Biochemist: The target is an N-acetyltransferase from Tissierellia bacterium: MKIESGLDMFYIGETEEEPLAKVNYRIEYEKLYIDHVFVMPQLRGQGIAADLVEAVISYAKDKELQVVPICSYAKSYLNDRI

The starting nanobody is: QVQLQESGGGLEQAGDSLRLSCAASGLTISTYRMGWFRQAPGKEREFVAYIGLGGFFTYYTNSVKGRFTISRDNAKNTVYLQMNSLKPEDTAVYYCARLRDGGNITAAEDYDYWGQGTQVTVSS

The predicted pose of the binder on its target:
């Protein structure tokens, strides 16, 4: 499995309409907001959520956008980042 | 005792391919995010590639995108760097490294264990 790009999201799954895991974001002005991270229960514990957040952070970096964590997972994940 | 040991470096011609390996001992790489860096003579160590815990996400510096592929084999406790279409500019000592929790994936200072390095030399 690999992370795919979709409309305002990165995801794992056959289609973006029925993802097994995803991170949703929105872009406003020069900022990218990480709104939601979802991983199906049977897929948890494999590093998928962390990889999804890193994918969106890397995308934001390539677009010169400031990352703003909104959802609790993203906030916790980025809490230790300098 | 934690050790990362790179291997597979050598002398290649431009356009050739080479695969580097990074074998870990004293740590289980499946719980860590890993990266490759390189250092050319007289230059600072620079980021090359990153791989996440499950291998679902990889990230590359622009000069190697489409030519290099990072991978991991957790059963063999090993990280790889497949280098295709080698260029003289790829000449460097290549290091694998473990990213600390919460670290920035491209920041060398956020990697807390480093291998000894393997030399890759690409002639024109």
């Amino acid at each position: 499995m690999k992370i795919e790009s979709g409309l305002d999201m990165f995801y794992i799954g056959e289609t973006e309409e029925e993802p097994l895991a995803k991170v949703n974001y929105r872009i406003e002005y020069e900022k990218l907001y990480i709104d939601h991270v979802f991983v199906m229960p049977q897929l948890r514990g494999q590093g998928i959520a962390a990889d999804l957040v890193e994918a969106v952070i890397s995308y934001a970096k390539d677009k010169e956008l400031q990352v703003v964590p909104i959802c609790s997972y993203a906030k916790s994940y980025l809490n230790d980042r300098i | 005792q934690v050790q990362l040991q790179e291997s597979g470096g050598g002398l290649e011609q431009a356009g050739d391919s080479l695969r580097l390996s990074c074998a870990a001992s004293g740590l289980t790489i499946s719980t860590y995010r890993m990266g490759w860096f390189r250092q050319a003579p007289g230059k600072e160590r620079e980021f090359v590639a990153y791989i996440g815990l499950g291998g679902f996400f990889t990230y590359y510096t622009n000069s190697v995108k489409g030519r290099f592929t990072i991978s991991r084999d957790n059963a063999k406790n090993t990280v790889y760097l497949q280098m295709n279409s080698l260029k003289p500019e790829d000449t460097a000592v290549y290091y694998c490294a473990r990213l600390r929790d919460g670290g920035n994936i491209t920041a060398a200072e956020d990697y807390d264990y480093w291998g000894q390095g393997t030399q890759v030399t690409v002639s024109s």

Structural biologist: Every structure and binding outcome here is computed, not measured.

Biochemist: What does Ala107Val do in the nanobody's CDR3, numbering sequentially?

Structural biologist: Ala107 has no consistent contact with the target. The edit is predicted to be neutral, so the starting design remains the template. Valine makes no lasting contact either, though binder Lys65 gains a salt bridge to target Asp62.

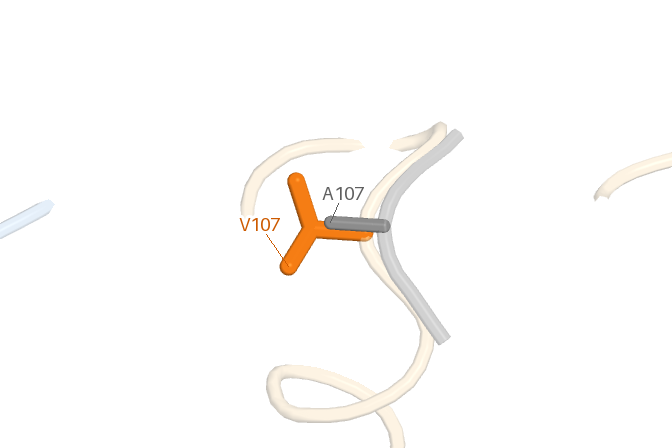
Ala107Val, with no target residue nearby; close-ups show old side chains gray, new ones orange and target residues blue. Dashes in these pictures mark polar contacts in a single prediction; the text goes by what most predictions agree on, which may be fewer bonds.

Biochemist: And Ile105Pro, in the same loop?

Structural biologist: Ile105 grazes Glu54 and Ser58 on a target helix. Predicted affinity falls sharply, and the nanobody cannot be placed reliably. Proline restricts the backbone and removes its NH, which may distort CDR3.

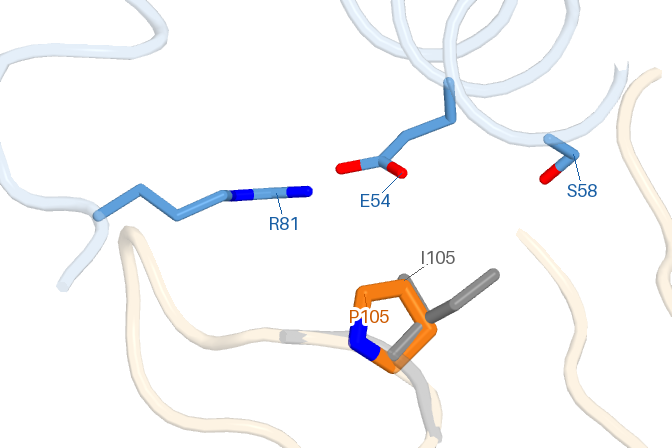
Ile105Pro overlaid on the template's pose, near target Glu54, Ser58 and Arg81.

Biochemist: What about Gly52Arg, Phe56Thr and Tyr59Trp together in CDR2?

Structural biologist: Gly52 brushes target Asp51. Phe56 nestles among target Met1, Ile3, Ile12, Ile48 and Asp51, hydrogen-bonding to that aspartate through backbone. Tyr59 rests against target Ser58 and hydrogen-bonds to Asp62. This design scores far below the template, with no dependable binding geometry. Threonine probably underfills the hydrophobic patch, but any of the edits could be responsible.

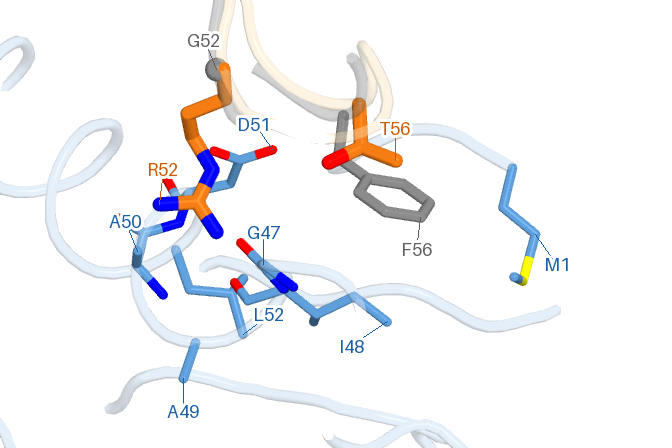
Phe56Thr and Gly52Arg overlaid on the template's pose, near target Met1, Ile48 and Asp51.

Biochemist: How do Tyr50Phe, Gly55Asp and Thr106Ser fare?

Structural biologist: Tyr50 and Gly55 lightly touch target Glu54 and Asp51, respectively, while Thr106 hydrogen-bonds to target Lys61. Computed binding drops steeply, leaving the pose uncertain. Repulsion between the new aspartate and Asp51 is plausible, though not isolated here.

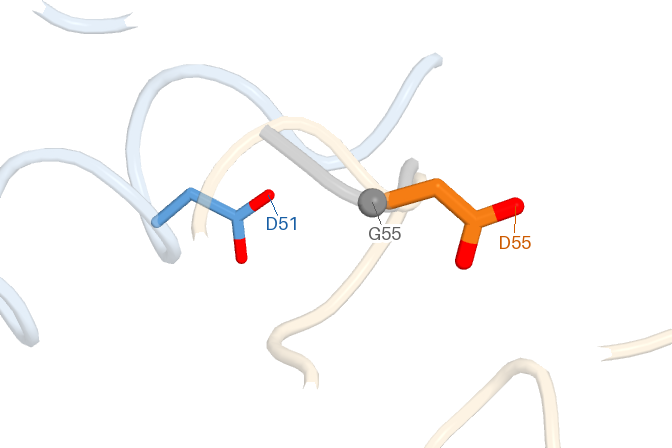
Gly55Asp beside target Asp51.

Biochemist: Suppose the only edit is Phe57Asp.

Structural biologist: Phe57 lies along the target helix over Asp51, Glu54, Ala55 and Ser58, with a backbone hydrogen bond to Asp51. The edit is predicted to be strongly deleterious, and no reliable complex emerges. It replaces a broad nonpolar surface with a negative charge facing acidic residues, probably a double penalty.

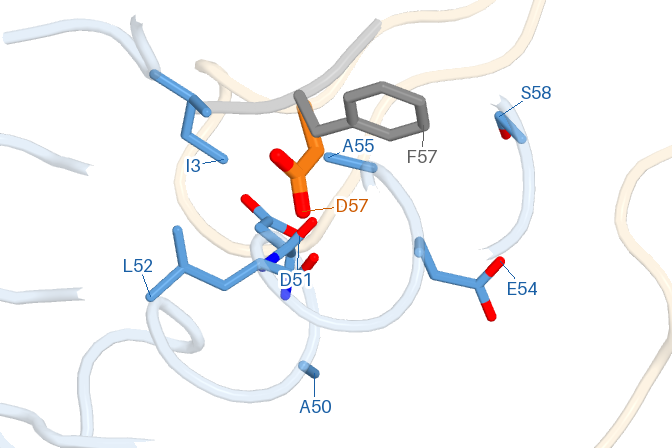
Phe57Asp overlaid on the template's pose, near target Asp51, Glu54, Ala55 and Ser58.

Biochemist: And Phe57Val, replacing that same ring?

Structural biologist: This is expected to be a much weaker binder, also without a settled pose. Hydrophobicity alone seems insufficient: short, branched valine presumably cannot cover the helix as phenylalanine does.

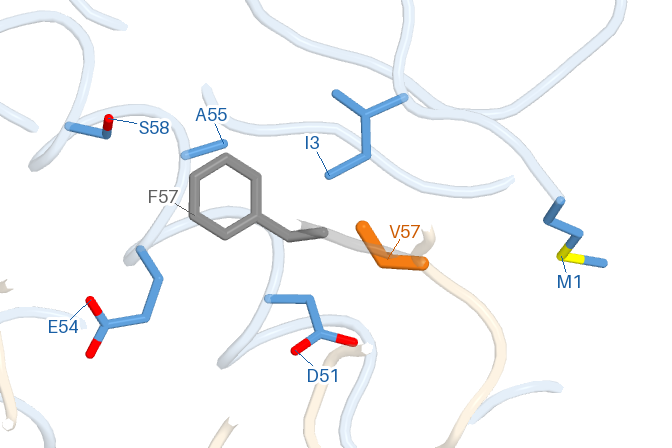
Phe57Val near target Asp51, Glu54, Ala55 and Ser58.

Biochemist: What happens with Asn104Ser, Ile105Met and Ala108Leu in CDR3?

Structural biologist: Asn104 skims target Lys61 and Arg81, Ile105 grazes Glu54 and Ser58, and Ala108 makes no regular contact. Predicted affinity rises, and this becomes the template. Ser104 skims only Lys61, Met105 keeps the same light contacts, and Leu108 adds none. Hydrogen bonds from binder Arg33, Tyr59 and Thr106 to target Tyr77, Asp62 and Lys61, respectively, disappear. The contacts don't explain the gain, and no single edit can be credited.

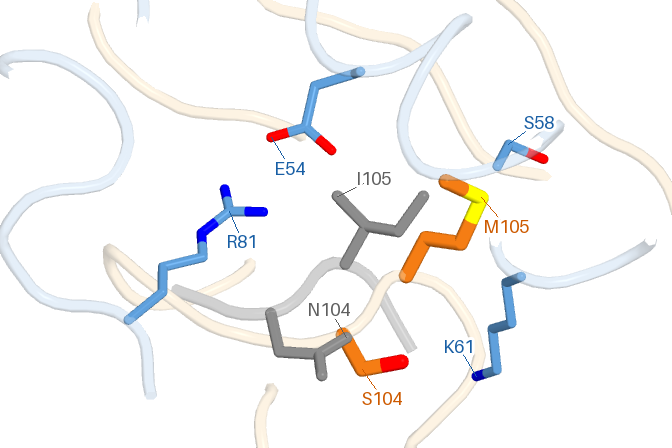
Ile105Met and Asn104Ser near target Glu54, Ser58, Lys61 and Arg81.

Biochemist: From there, what does Gly55Thr do?

Structural biologist: In this template, Gly55 makes a backbone hydrogen bond to target Asp51. Computed binding goes down sharply, although threonine keeps that bond. The turn may need a backbone shape that glycine adopts easily and other residues resist.

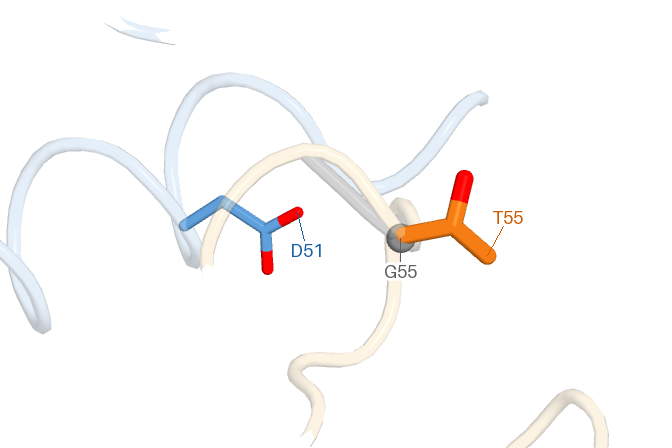
Gly55Thr beside target Asp51.

Biochemist: How about Leu53Phe, nearby in CDR2?

Structural biologist: Leu53 also forms a backbone hydrogen bond with target Asp51. The design scores below the template. Phenylalanine preserves the bond and leans on target Ala50, so the contacts offer no clear explanation; perhaps the rigid ring fits less comfortably.

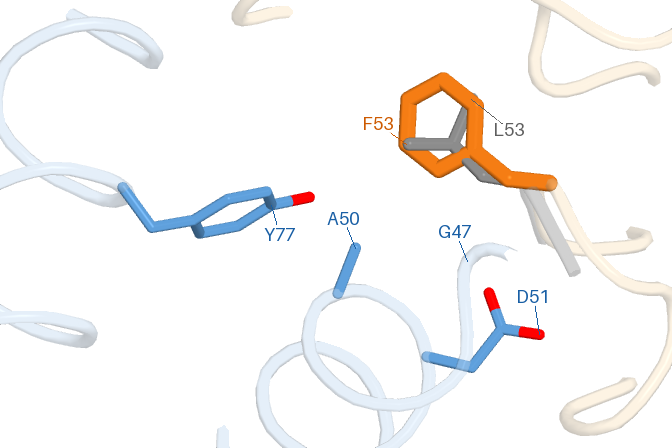
Leu53Phe near target Gly47, Ala50, Asp51 and Tyr77.

Biochemist: What if Gly55His, Phe57Ser and Gly102Asn are combined?

Structural biologist: Gly55 and Phe57 both hydrogen-bond to target Asp51 through backbone, Phe57 covers the helix, and Gly102 brushes target Arg81. Predicted affinity falls a long way, with no trustworthy placement. That fits the earlier losses at positions 55 and 57, but says little about 102.

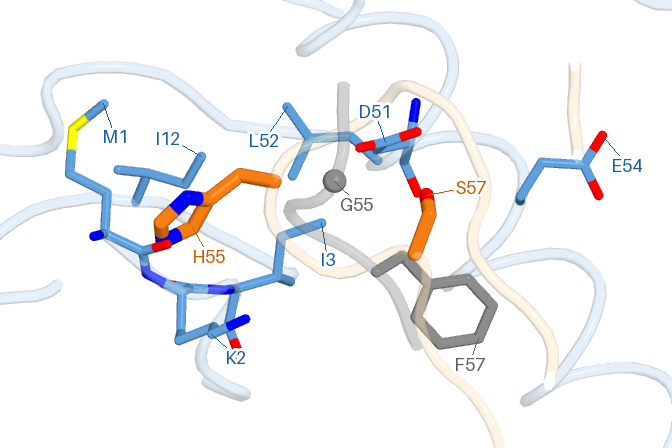
Phe57Ser and Gly55His overlaid on the template's pose, near target Ile3, Asp51 and Glu54.

Biochemist: And Gly52Val, Gly54Arg and Gly102Leu?

Structural biologist: Gly52 and Gly102 just reach target Asp51 and Arg81, respectively, and Gly54's backbone hydrogen-bonds to Asp51. The combination is predicted to be highly deleterious, and the pose becomes unclear. Added bulk may disrupt the loop around Asp51, whatever attraction arginine offers, though the edits cannot be separated.

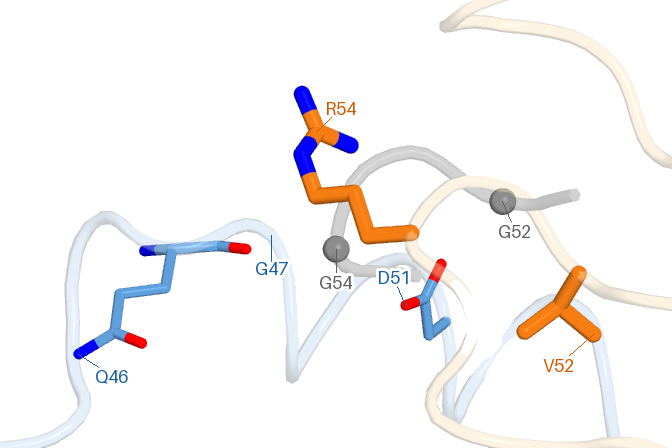
Gly54Arg and Gly52Val near target Gln46, Gly47 and Asp51.

Biochemist: What does Tyr32Ser do in CDR1?

Structural biologist: Tyr32 has no persistent contact with the target. Computed binding goes up, and the edit joins the template. Serine makes no such contact either, but binder Leu53 now rests against target Gly47, while Tyr59 settles onto target Ser58 and regains its hydrogen bond to Asp62. Removing the ring may let neighboring CDR2 seat better.

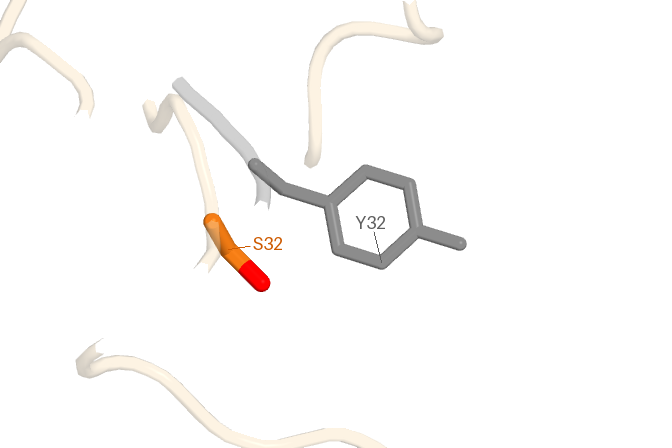
Tyr32Ser, with no target residue close enough to draw.

Biochemist: On that template, how do Gly52Asn, Leu53Tyr and Gly54Asn turn out?

Structural biologist: Gly52 grazes target Asp51, the backbones of Leu53 and Gly54 hydrogen-bond to it, and Leu53 sits against target Gly47 and Ala50. The design scores well below the template and has no convincing pose. Together, the larger side chains probably crowd or reshape the turn.

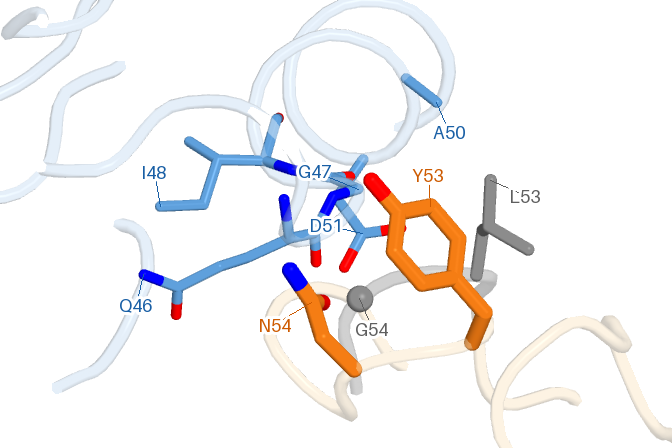
Leu53Tyr and Gly54Asn overlaid on the template's pose, near target Gly47, Ala50 and Asp51.

Biochemist: What about Leu53Asn alone, at that contact with Gly47 and Ala50?

Structural biologist: It is expected to be a far weaker binder. The backbone bond to target Asp51 survives, but the side-chain packing goes, as does binder Gly103's backbone hydrogen bond to target Arg81. Considering phenylalanine too, this spot seems to prefer a medium-sized aliphatic group.

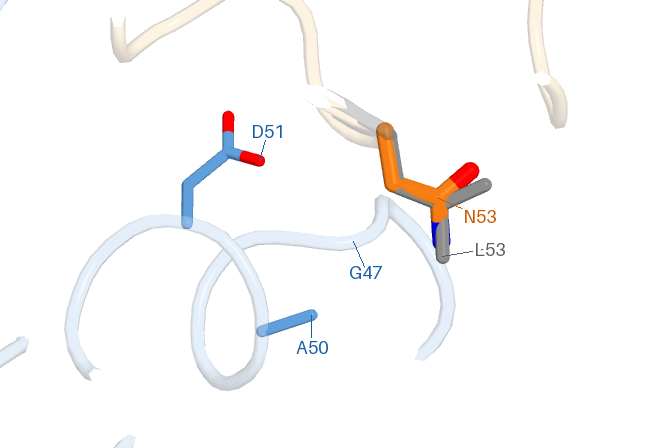
Leu53Asn near target Gly47, Ala50 and Asp51.

Biochemist: How does the nanobody respond to Ile29Leu, Ser104Asn and Ala107Val?

Structural biologist: None of the old residues consistently touches the target in this template. Predicted affinity falls. Asn104 brushes target Lys61, and binder Tyr50 gains packing and a hydrogen bond with target Glu54, but Leu53 and Tyr59 lose their packing. The loops may shift subtly; which edit matters is unclear.

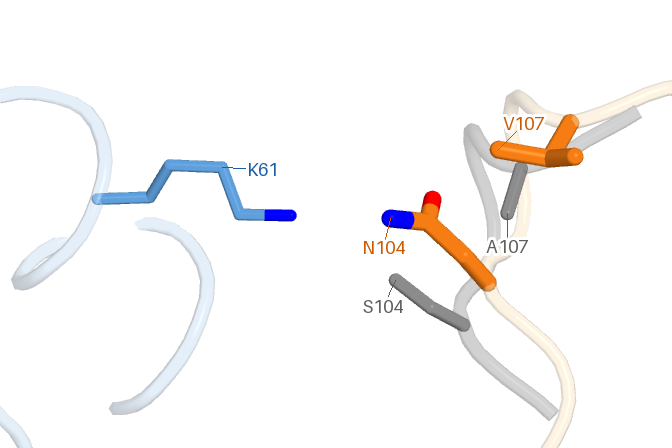
Ser104Asn and Ala107Val, with target Lys61.

Biochemist: And Arg33Leu in CDR1?

Structural biologist: Arg33 forms a salt bridge with target Glu54, while lying near the like-charged target Arg81. Computed binding goes down substantially. Leucine only skims Glu54; binder Leu53 loses its contact with Gly47, and Tyr59 its hold on Ser58 and Asp62. The salt bridge apparently outweighs any repulsion and may help position CDR2.

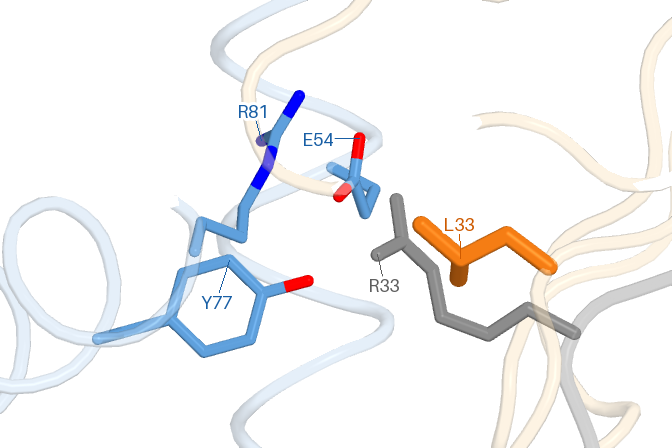
Arg33Leu near target Glu54, Tyr77 and Arg81.

Biochemist: What comes of Phe57Leu, Leu108Ala and Asp110Asn?

Structural biologist: Phe57 covers target Asp51, Glu54 and Ala55; the other two lack lasting contacts. This design scores far below the template. Leu57 keeps those contacts and the backbone bond, and reaches target Ile3. However, binder Phe56 loses its packing against Asp51, and the hydrogen bonds from Tyr59 to Asp62 and Gly103 to Arg81 vanish. Losing the ring is a plausible cause, but the CDR3 edits may contribute.

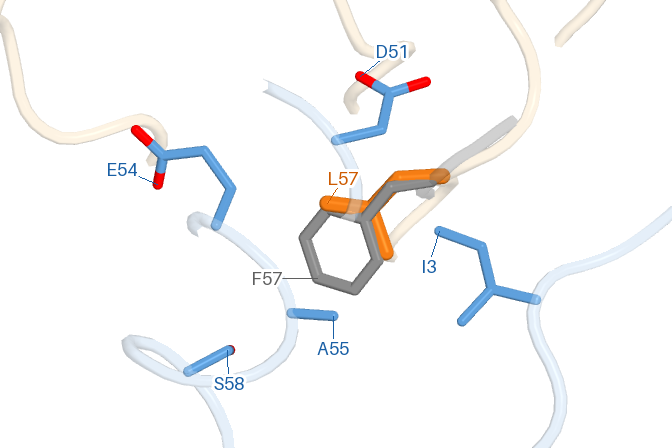
Phe57Leu near target Ile3, Asp51, Glu54 and Ala55.

Biochemist: What about Tyr59Thr?

Structural biologist: Tyr59 lies against target Ser58 and hydrogen-bonds to Asp62. Predicted affinity is essentially unchanged, so the template stays. Threonine merely grazes Ser58, but binder Tyr50 picks up packing and a hydrogen bond with target Glu54, which may compensate.

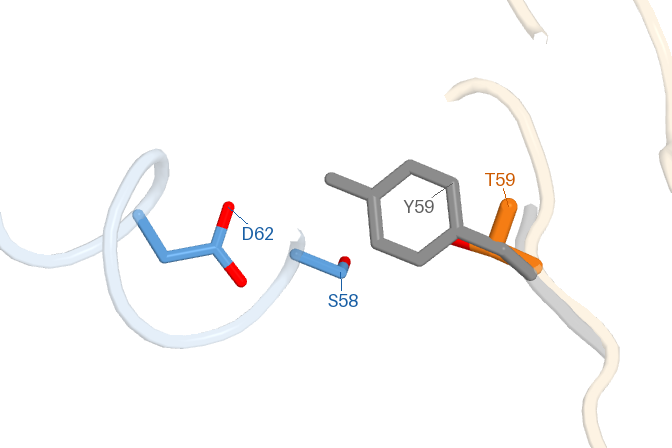
Tyr59Thr near target Ser58 and Asp62.

Biochemist: Which design is best overall?

Structural biologist: The one carrying Tyr32Ser, Asn104Ser, Ile105Met and Ala108Leu. It is expected to be a much stronger binder than the start, and its interface is confidently modelled. Its sequence is: QVQLQESGGGLEQAGDSLRLSCAASGLTISTSRMGWFRQAPGKEREFVAYIGLGGFFTYYTNSVKGRFTISRDNAKNTVYLQMNSLKPEDTAVYYCARLRDGGSMTALEDYDYWGQGTQVTVSS

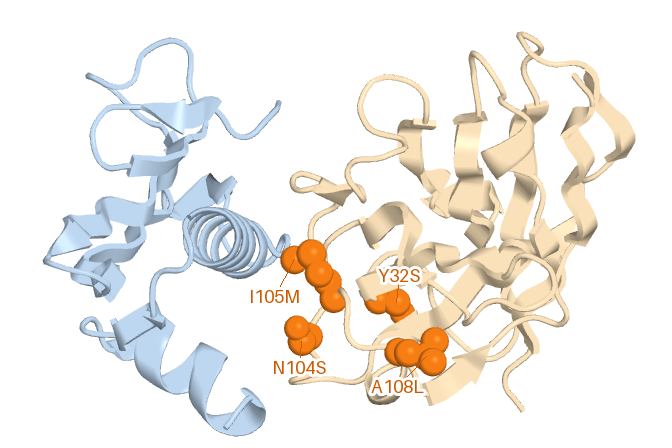
The final complex, with the target pale blue, the binder pale orange and side chains that differ from the start as orange spheres.

Biochemist: So what does this target want from a binder?

Structural biologist: The predictions favor a glycine-rich CDR2 turn that holds target Asp51 through backbone hydrogen bonds from binder residues 53 to 57. They favor leucine at 53 against target Gly47 and Ala50, phenylalanine at 57 along the helix, and arginine at 33 paired with target Glu54. Phe56 fills the hydrophobic patch around target Ile3, Ile12 and Ile48, though it is never edited alone.

In the modelled CDR3, Gly103 and Thr106 hydrogen-bond to target Arg81 and Lys61, and Met105 lies against Glu54. Away from direct contact, serine is preferred to tyrosine at binder position 32, while 59 tolerates threonine and 107 tolerated valine in the starting design.

The predictions argue against adding side chains to the CDR2 glycines, placing negative charge beside target Asp51 and Glu54, shrinking Phe57, putting asparagine or a ring at 53, removing Arg33's charge, or introducing proline at 105.